Target, a bacterial pyridoxamine 5'-phosphate oxidase N-terminal domain-containing protein: MADTRMSVEERESFLADVHVGVLSVPRKEGAAPLTVPVWYDYSPGDEVWLITGQESLKGQLLEVGTPVALVAQTEDTPYKYVSVEGRVTKIEPTSNESDLKPMAIRYLGEQKGIAYAAGSNEVASIRVSIQPERWFTVDYAKT

Starting design, an 80-residue minibinder: GLGPLRAALADIIAGPSDDAFRAFRYAVYAFFSDNDELFFGDPDDPDSAENTPESKERLREAGQLVDAAERELRAYERSQ

The two are predicted to dock like this:
């Protein structure tokens, strides 16, 4: 069986690239977890972070210590994915300039990201930091 | 709000390109993420966020923007 696993450097680089991540957040016993797309940011060796509205369902469920999963994948060949199990380490208020604007620039590019942040309402939002704990990876180019 | 989706659609209309459609797609993902309580609530619970007139109107307006972007995409693909 071919070894499709990514190295530490490969998995961190992949997660650091721009992807729409899918976040899985636990709910009450017996319920399926909340699973939703998110914008996230990650630099190799650091925590993952994301922004969400305080009144969103994920914003209501996330607390320091909450275990979560994040998946990022390619949609074209070569097919790859990274699944990270992590834990929320910090929840703090956001600002448009320090958090939303750089996040929007990451996904949309400078001009469109600036416009996105300028057009966004001042809704109460939180910045959530997640420490990666376990990594599951597949790189089908290694087959 | 819907301001970021409207802005991304306006960019498509002003100059359709692969990059403009990609940016709109990312903005749609952000909208769904920011409004997840509207998609995973209990529709029979009167206190669920999705049951307010404001929420229903927001979802309807978002759908109109997506429909408009789809029309622009089809026209763009035909022109290629």
């Amino acid at each position: 069986m071919a070894d499709t696993r990514m190295s530490v450097e490969e998995r961190e680089s992949f997660l650091a690239d721009v992807h729409v991540g899918v976040l899985s957040v636990p709910r009450k016993e017996g319920a399926a977890p909340l699973t939703v797309p998110v914008w996230y940011d990650y630099s190799p060796g650091d925590e993952v972070w994301l922004i969400t509205g305080q009144e969103s369902l994920k914003g209501q469920l996330l607390e320091v210590g909450t275990p979560v999963a994040l998946v990022a994948q390619t949609e074209d060949t070569p097919y790859k994915y990274v699944s990270v199990e992590g834990r929320v380490t910090k929840i703090e208020p956001t600002s448009n300039e320090s958090d939303l604007k750089p996040m929007a620039i990451r996904y949309l590019g400078e001009q469109k990201g600036i416009a996105y942040a300028a057009g966004s309402n001042e809704v109460a939002s939180i910045r959530v930091s997640i420490q990666p704990e376990r990594w599951f990876t597949v790189d089908y180019a290694k087959t | 709000g819907l301001g970021p989706l409207r802005a991304a659609l306006a960019d498509i209309i002003a100059g359709p390109s692969d990059d403009a459609f990609r940016a709109f797609r990312y903005a749609v993902y952000a909208f769904f993420s920011d409004n997840d309580e509207l998609f995973f609530g209990d529709p029979d619970d009167p206190d669920s966020a999705e049951n307010t007139p404001e929420s229903k109107e927001r979802l309807r307006e978002a759908g109109q923007l997506v429909d408009a972007a789809e029309r622009e995409l089809r026209a763009y693909e035909r022109s290629q």

The target site comprised a strand from Leu34 to Val38, loop residues including Val20 and Trp39, and helical segments bearing Leu57, Lys58, Tyr107, Leu108, Lys112 and Tyr116. The binder faced it mainly with helices 2 and 3. All structures and binding outcomes here were predicted in silico, not measured. Each variant carried mutations in the binder and was compared with the working design, the best one up to that point.

## Variant 1

The mutations p.Asp36Glu + p.Phe40Ile altered helix 3. Binder Asp36 had formed a salt bridge with target Lys58 and hydrogen bonds to the Leu57 and Lys58 backbone, while Phe40 lay against target Leu34 and Val36. In the prediction, the change seemed to hurt. The variant could not be placed reliably; a longer acid or a branched replacement for the ring may have fitted less well.

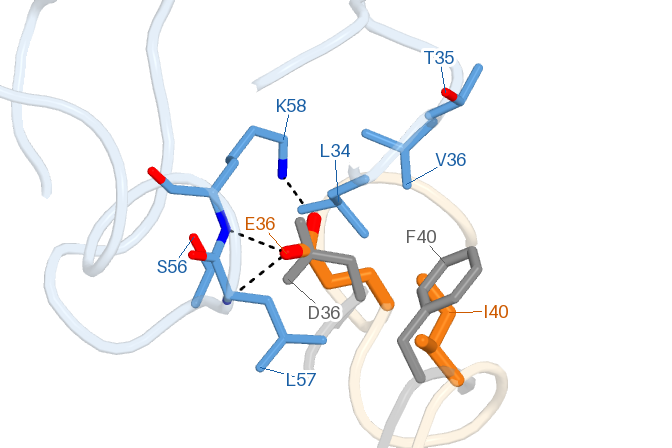
Mutations p.Asp36Glu + p.Phe40Ile, with old side chains in gray, new ones in orange, and target residues including Leu34, Val36 and Lys58 in blue. In every panel, a dashed line is a polar contact in that particular model; the description keeps to bonds found in a majority of the models.

## Variant 2

In p.Asp34Tyr + p.Glu37Met, two peripheral acids were replaced. Asp34 had grazed target Ser56, Lys58 and Tyr116, and Glu37 had grazed target Glu55 to Leu57. The variant was predicted to bind far worse, with no dependable bound structure. Such light contacts did not explain so large a loss.

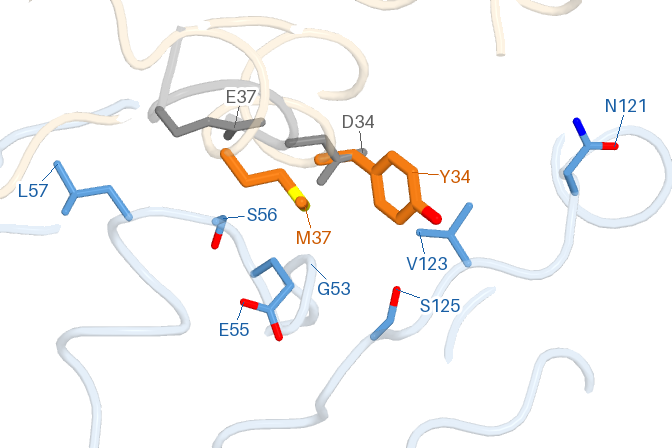
Mutations p.Asp34Tyr + p.Glu37Met beside target Glu55, Ser56 and Leu57.

## Variant 3

The pair p.Ala30Thr + p.Phe40Leu changed an alanine resting on target Trp39 and the ring covering target Leu34 and Val36. For this binder, it greatly hindered predicted binding, and the geometry became uncertain. Crowding at Trp39 and loss of the flat aromatic surface were both plausible causes.

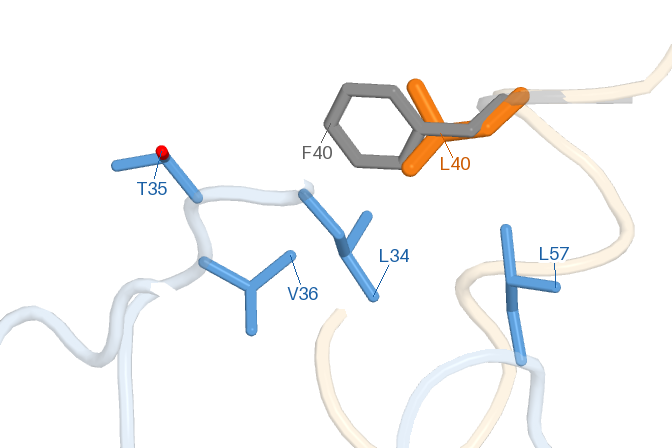
Mutation p.Phe40Leu near target Leu34, Val36 and Leu57.

## Variant 4

With p.Pro4Leu + p.Ser33Trp, both side chains grew. Pro4, in helix 1, had touched target Tyr116 and Gly119; Ser33, in helix 2, had hydrogen-bonded to target Lys58 and the Pro37 backbone. The computed effect was strongly unfavorable. No trustworthy complex emerged, but a bulky indole would be a poor substitute for a small hydrogen-bonding hydroxyl. The leucine's share remained unknown.

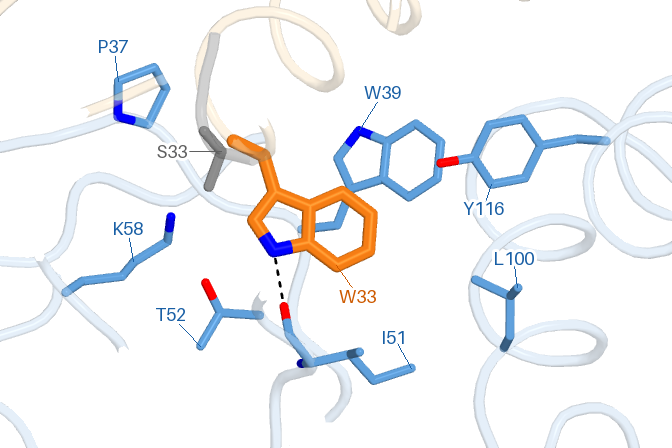
Mutation p.Ser33Trp among target Pro37, Trp39 and Lys58.

## Variant 5

Both mutations in p.Ala20Tyr + p.Tyr26Thr lay in helix 2. Ala20 had only brushed target Lys112, whereas Tyr26 had nestled among target Val20, Trp39, Tyr107 and Leu108. The modelled interaction was greatly weakened, leaving the binder's placement unresolved. Added bulk at position 20, lost packing at 26, or both may have been responsible.

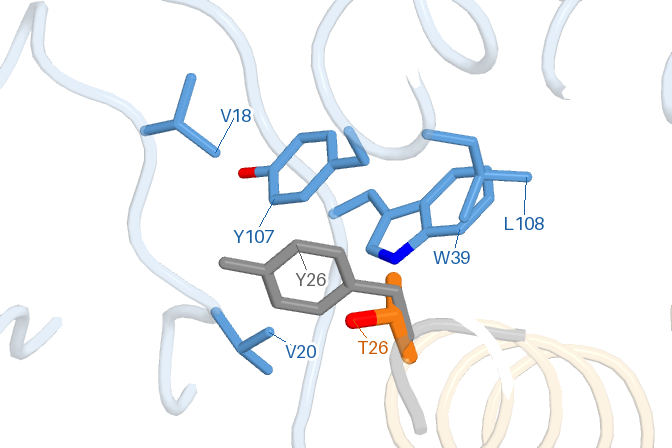
Mutation p.Tyr26Thr with target Val20, Trp39, Tyr107 and Leu108.

## Variant 6

The mutations p.Ala30Trp + p.Asp36Gln replaced the methyl group against target Trp39 and the acid paired with target Lys58. The predicted interface became much weaker, and its contacts could not be assigned. Tryptophan may have been too large for the space, while neutral glutamine could not form the salt bridge.

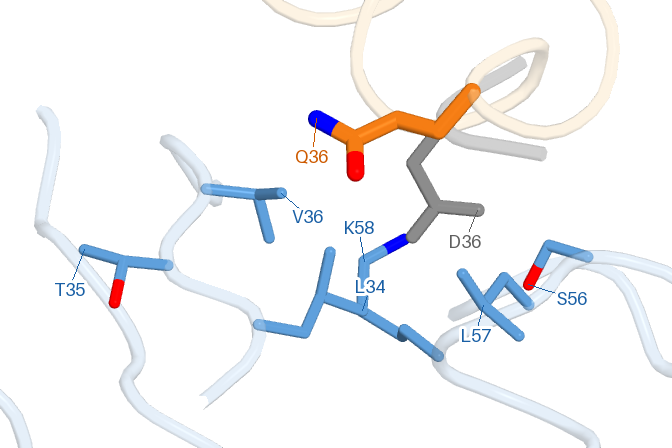
Mutation p.Asp36Gln beside target Ser56, Leu57 and Lys58.

## Variant 7

At the binder's N-terminus, p.Gly1Asn replaced a glycine that scarcely reached target Asn121. The change seemed to do little to predicted binding. Asn1 hydrogen-bonded to the target Gly119 backbone, while binder Arg22 lost its bond to the target Tyr107 backbone, perhaps an even trade. The starting sequence remained the working design.

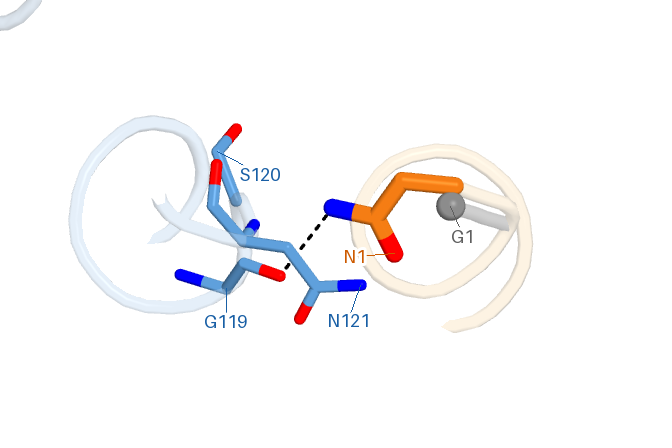
Mutation p.Gly1Asn near target Gly119, Ser120 and Asn121.

## Variant 8

In p.Tyr26Asn + p.Tyr29Asp, two helix 2 rings became short polar groups. Tyr26 had occupied the patch around target Trp39 and Tyr107, and Tyr29 had covered target Val20 and Pro37. The variant was expected to bind far worse and had no reliable docking arrangement. Removing both rings and putting a charge beside nonpolar residues probably cost hydrophobic burial.

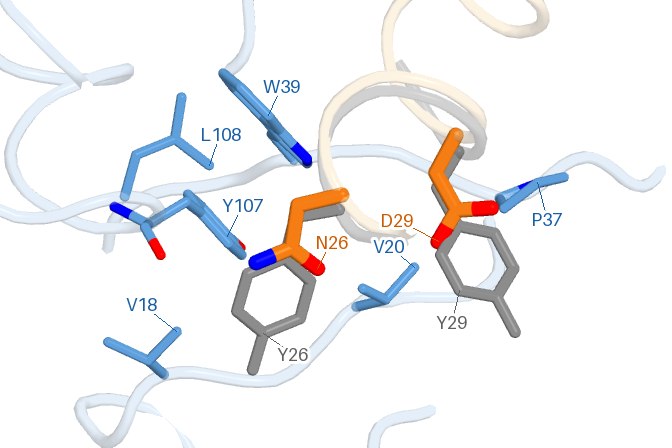
Mutations p.Tyr26Asn + p.Tyr29Asp, overlaid on the earlier design's pose, with target Val20, Pro37, Trp39 and Tyr107.

## Variant 9

The single mutation p.Ala27Val enlarged a helix 2 residue that had made only glancing contact with target Trp39 and Tyr116. It greatly helped predicted binding and entered the working design. Val27 packed against target Leu108 and Tyr116, suggesting that its two extra methyl groups filled a hydrophobic gap. This apparently outweighed the loss of two contacts, from binder Pro4 to target Gly119 and from binder Arg22 to target Tyr107.

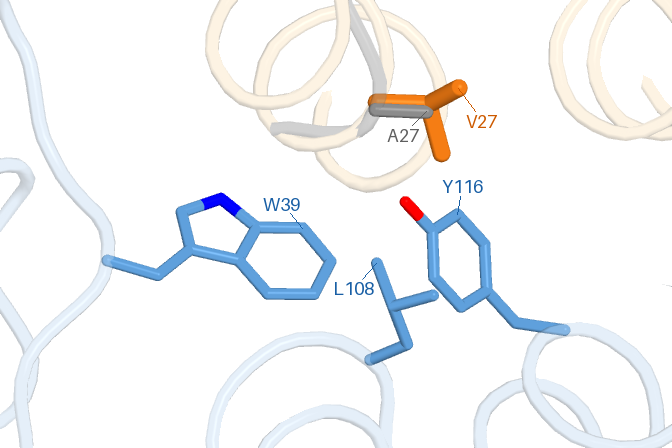
Mutation p.Ala27Val among target Trp39, Leu108 and Tyr116.

## Variant 10

Next came p.Ala20Asp + p.Phe32Ile, both in helix 2. Ala20 had lacked a steady partner, and Phe32 had leaned on target Pro37. The computed effect was favorable, and both mutations were carried forward. Asp20 formed a salt bridge with target Lys112, and Ile32 kept the Pro37 contact. Charge pairing or a better aliphatic fit could have helped; this variant alone could not separate them.

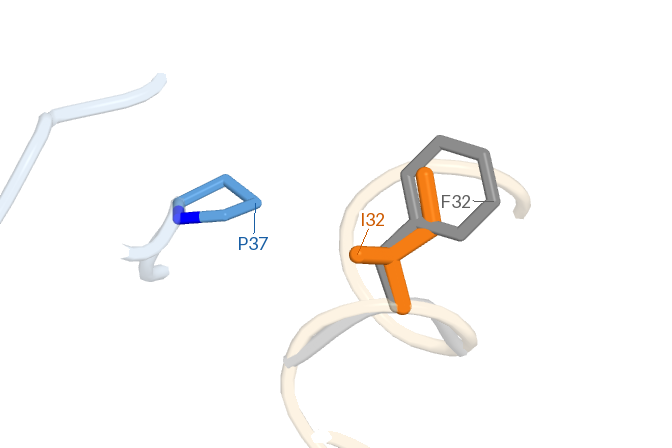
Mutation p.Phe32Ile beside target Pro37.

## Variant 11

In helix 1, p.Pro4His replaced the proline lying against target Tyr116. The predicted interaction was preserved at about the same level, and the mutation was not kept. His4 touched target Tyr116 and Ser120, hydrogen-bonding to the former's backbone and to the latter. These bonds may only have repaid the cost of displacing water.

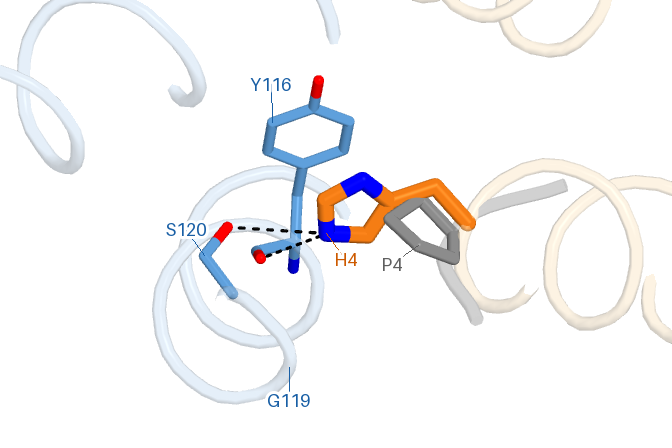
Mutation p.Pro4His near target Tyr116, Gly119 and Ser120.

## Variant 12

The pair p.Asp20Tyr + p.Ala30Phe put rings in place of the acid paired with target Lys112 and the alanine on target Trp39. The modelled interface became much weaker. Tyr20 found no stable partner, while Phe30 reached target Trp39 and Tyr116. Contacts appeared elsewhere, but binder Ala23 left target Lys112 and binder Tyr26 left target Leu108, suggesting that added bulk had shifted helix 2.

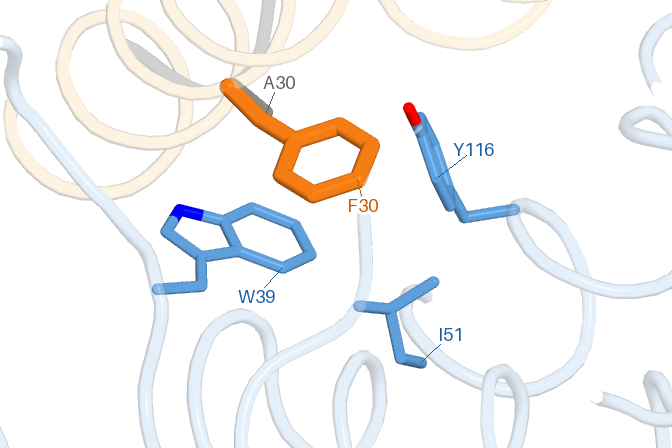
Mutation p.Ala30Phe with target Trp39, Ile51 and Tyr116.

## Variant 13

The combination p.Pro4His + p.Tyr26Asn changed the proline on target Tyr116 and the ring spanning target Val18, Val20, Trp39, Tyr107 and Leu108. It was roughly binding-neutral in the prediction and was not retained. His4 again engaged target Tyr116 and Ser120. Asn26 kept the main-chain hydrogen bond to Trp39, touched Tyr107 and bonded to its backbone. The ring was thus replaceable here, perhaps because these polar contacts or Val27 compensated.

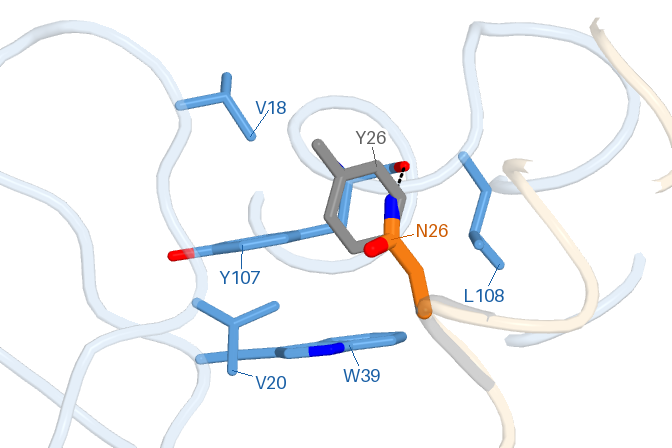
Mutation p.Tyr26Asn among target Val20, Trp39 and Tyr107.

## Variant 14

The reversion p.Asp20Ala removed an acid paired with target Lys112. Predicted binding seemed essentially unchanged, and the working design kept Asp20. Ala20 only skimmed Lys112, and binder Ala23 lost its contact there. The salt bridge therefore appeared dispensable, pointing to Ile32 as the likelier source of the gain in variant 10.

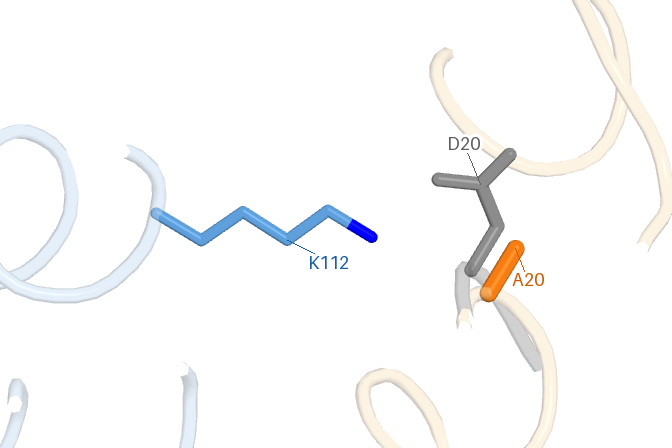
Mutation p.Asp20Ala beside target Lys112.

## Variant 15

In p.Asp19Glu + p.Asp34Ala, both helix 2 acids had been marginal contacts, Asp19 with target Lys112 and Asp34 with target Lys58 and Tyr116. The variant was predicted to bind about as well and was set aside. The longer Glu19 lay against Lys112, while Ala34 hardly met Lys58. Neither aspartate appeared essential.

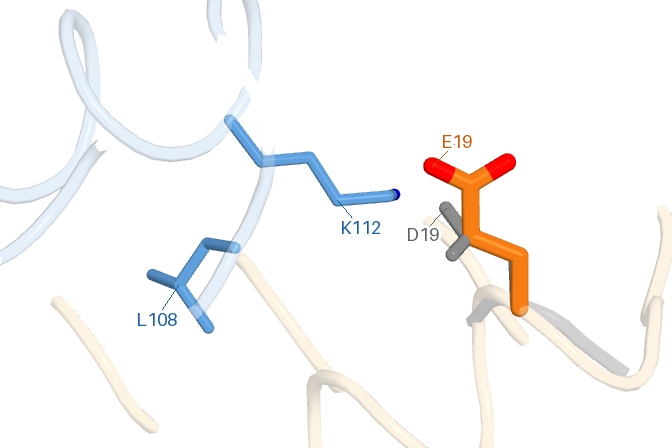
Mutation p.Asp19Glu near target Leu108 and Lys112.

## Variant 16

The mutations p.Asp20Leu + p.Glu37Leu replaced acids that had paired with target Lys112 and rested on target Leu57, respectively. The computed effect was strongly unfavorable, with no well-defined complex. Since alanine had been tolerated at position 20, losing that salt bridge was an unlikely sole cause. Hydrophobic bulk at either position, or the combined loss of charge, may have mattered.

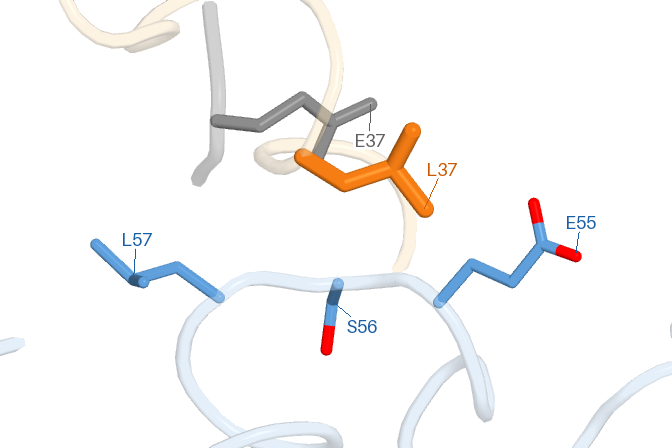
Mutation p.Glu37Leu beside target Glu55, Ser56 and Leu57.

## Variant 17

With p.Ala23Trp + p.Glu37Asn, the residues changed had touched target Lys112 and Leu57, respectively. The predicted interaction was weakened. Yet Trp23 packed against target Leu108 and Lys112 and hydrogen-bonded to the Leu108 backbone, and Asn37 still met Leu57. The contacts offered no clear explanation.

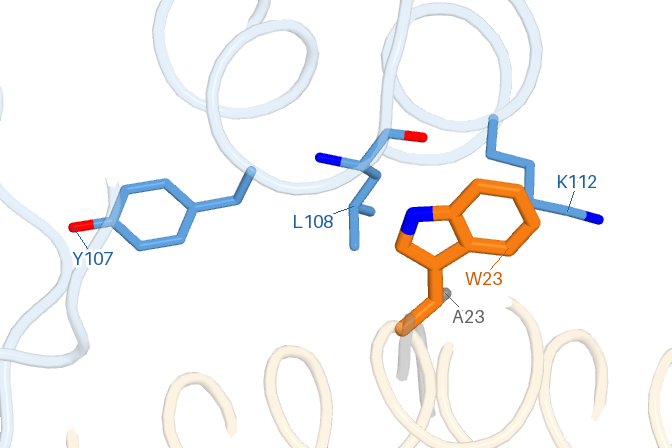
Mutation p.Ala23Trp with target Tyr107, Leu108 and Lys112.

## Variant 18

The pair p.Asp11Gln + p.Asp36Asn turned two acids into amides. Asp11, in helix 1, had formed a salt bridge with target Lys112, and Asp36 another with target Lys58. The computed interface became much weaker. Gln11 had no lasting contact, while Asn36 touched target Val36 and kept a bond to the Lys58 backbone. Binder Glu37 and Phe40 lost target Leu57 and Val36, respectively. Losing both charge pairs probably contributed, despite new contacts such as a bridge from binder Asp19 to Lys112.

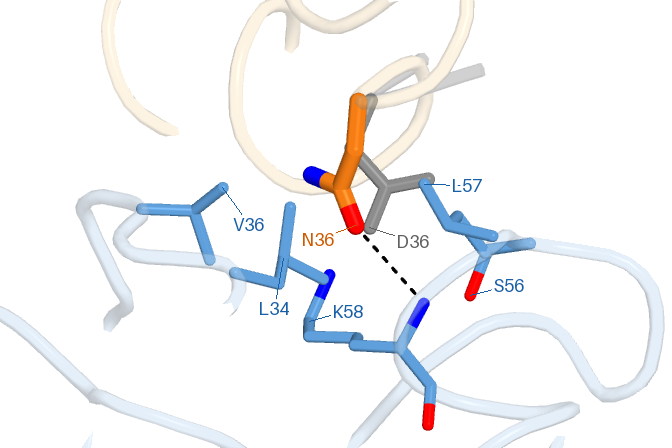
Mutation p.Asp36Asn near target Val36, Leu57 and Lys58.

## Variant 19

In p.Pro4His + p.Ser55Gly, the proline had rested on target Tyr116, while the helix 4 serine had no regular target contact. The change seemed to help in the prediction, and both mutations were kept. His4 made its earlier contacts with target Tyr116 and Ser120, plus another hydrogen bond to Tyr116; Gly55 stayed out of the interface. Because histidine alone had been neutral, Gly55 or the combination presumably mattered, although the contacts did not show how the glycine acted.

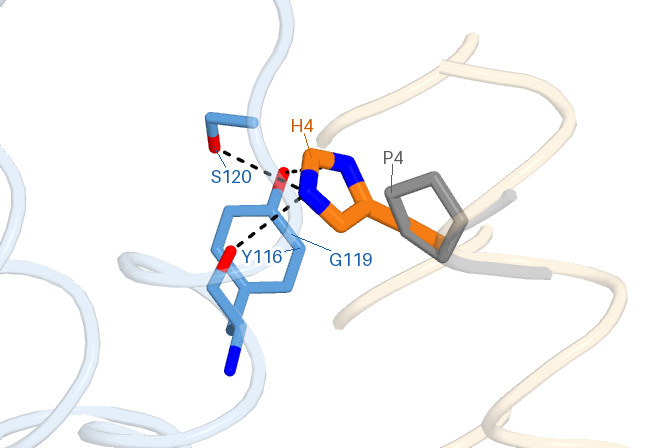
Mutation p.Pro4His beside target Tyr116, Gly119 and Ser120.

## The design and its interface

The best design overall: GLGHLRAALADIIAGPSDDDFRAFRYVVYAFISDNDELFFGDPDDPDSAENTPEGKERLREAGQLVDAAERELRAYERSQ

It carried p.Pro4His + p.Ala20Asp + p.Ala27Val + p.Phe32Ile + p.Ser55Gly and was predicted to bind far better than the start, with a confidently modelled interface.

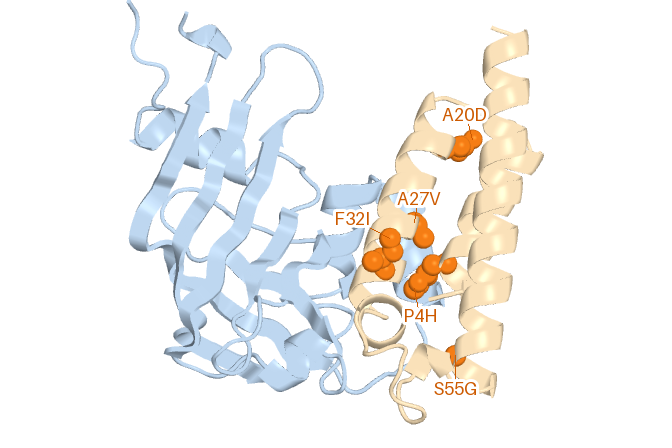
The whole final complex, with the target in pale blue, the binder in pale orange, and side chains differing from the start as orange spheres.

The predictions favored a closely fitted hydrophobic face on binder helix 2. The clearest preference was for valine over alanine at position 27, against target Leu108 and Tyr116. Around it, binder Tyr29 and Ile32 covered target Pro37, small Ala30 met target Trp39, and Tyr26 spread over the neighboring patch, although asparagine served there in one background. Phe40 extended the packing to target Leu34 and Val36.

The favored polar groups were short Ser33 and negatively charged Asp36 at target Lys58, with Glu37 beside target Leu57. Binder Asp11 and Asp20 paired with target Lys112, though Asp20 was optional. His4 engaged target Tyr116 and Ser120 but improved the prediction only alongside Gly55.

The predictions disfavored variants with larger residues at binder positions 23, 30 or 33, bulky hydrophobic groups at 20, 34 or 37, an acid at 29, or replacements for Asp11, Asp36 or Phe40. All these cautions came from paired mutations, so the share of each position remained an inference.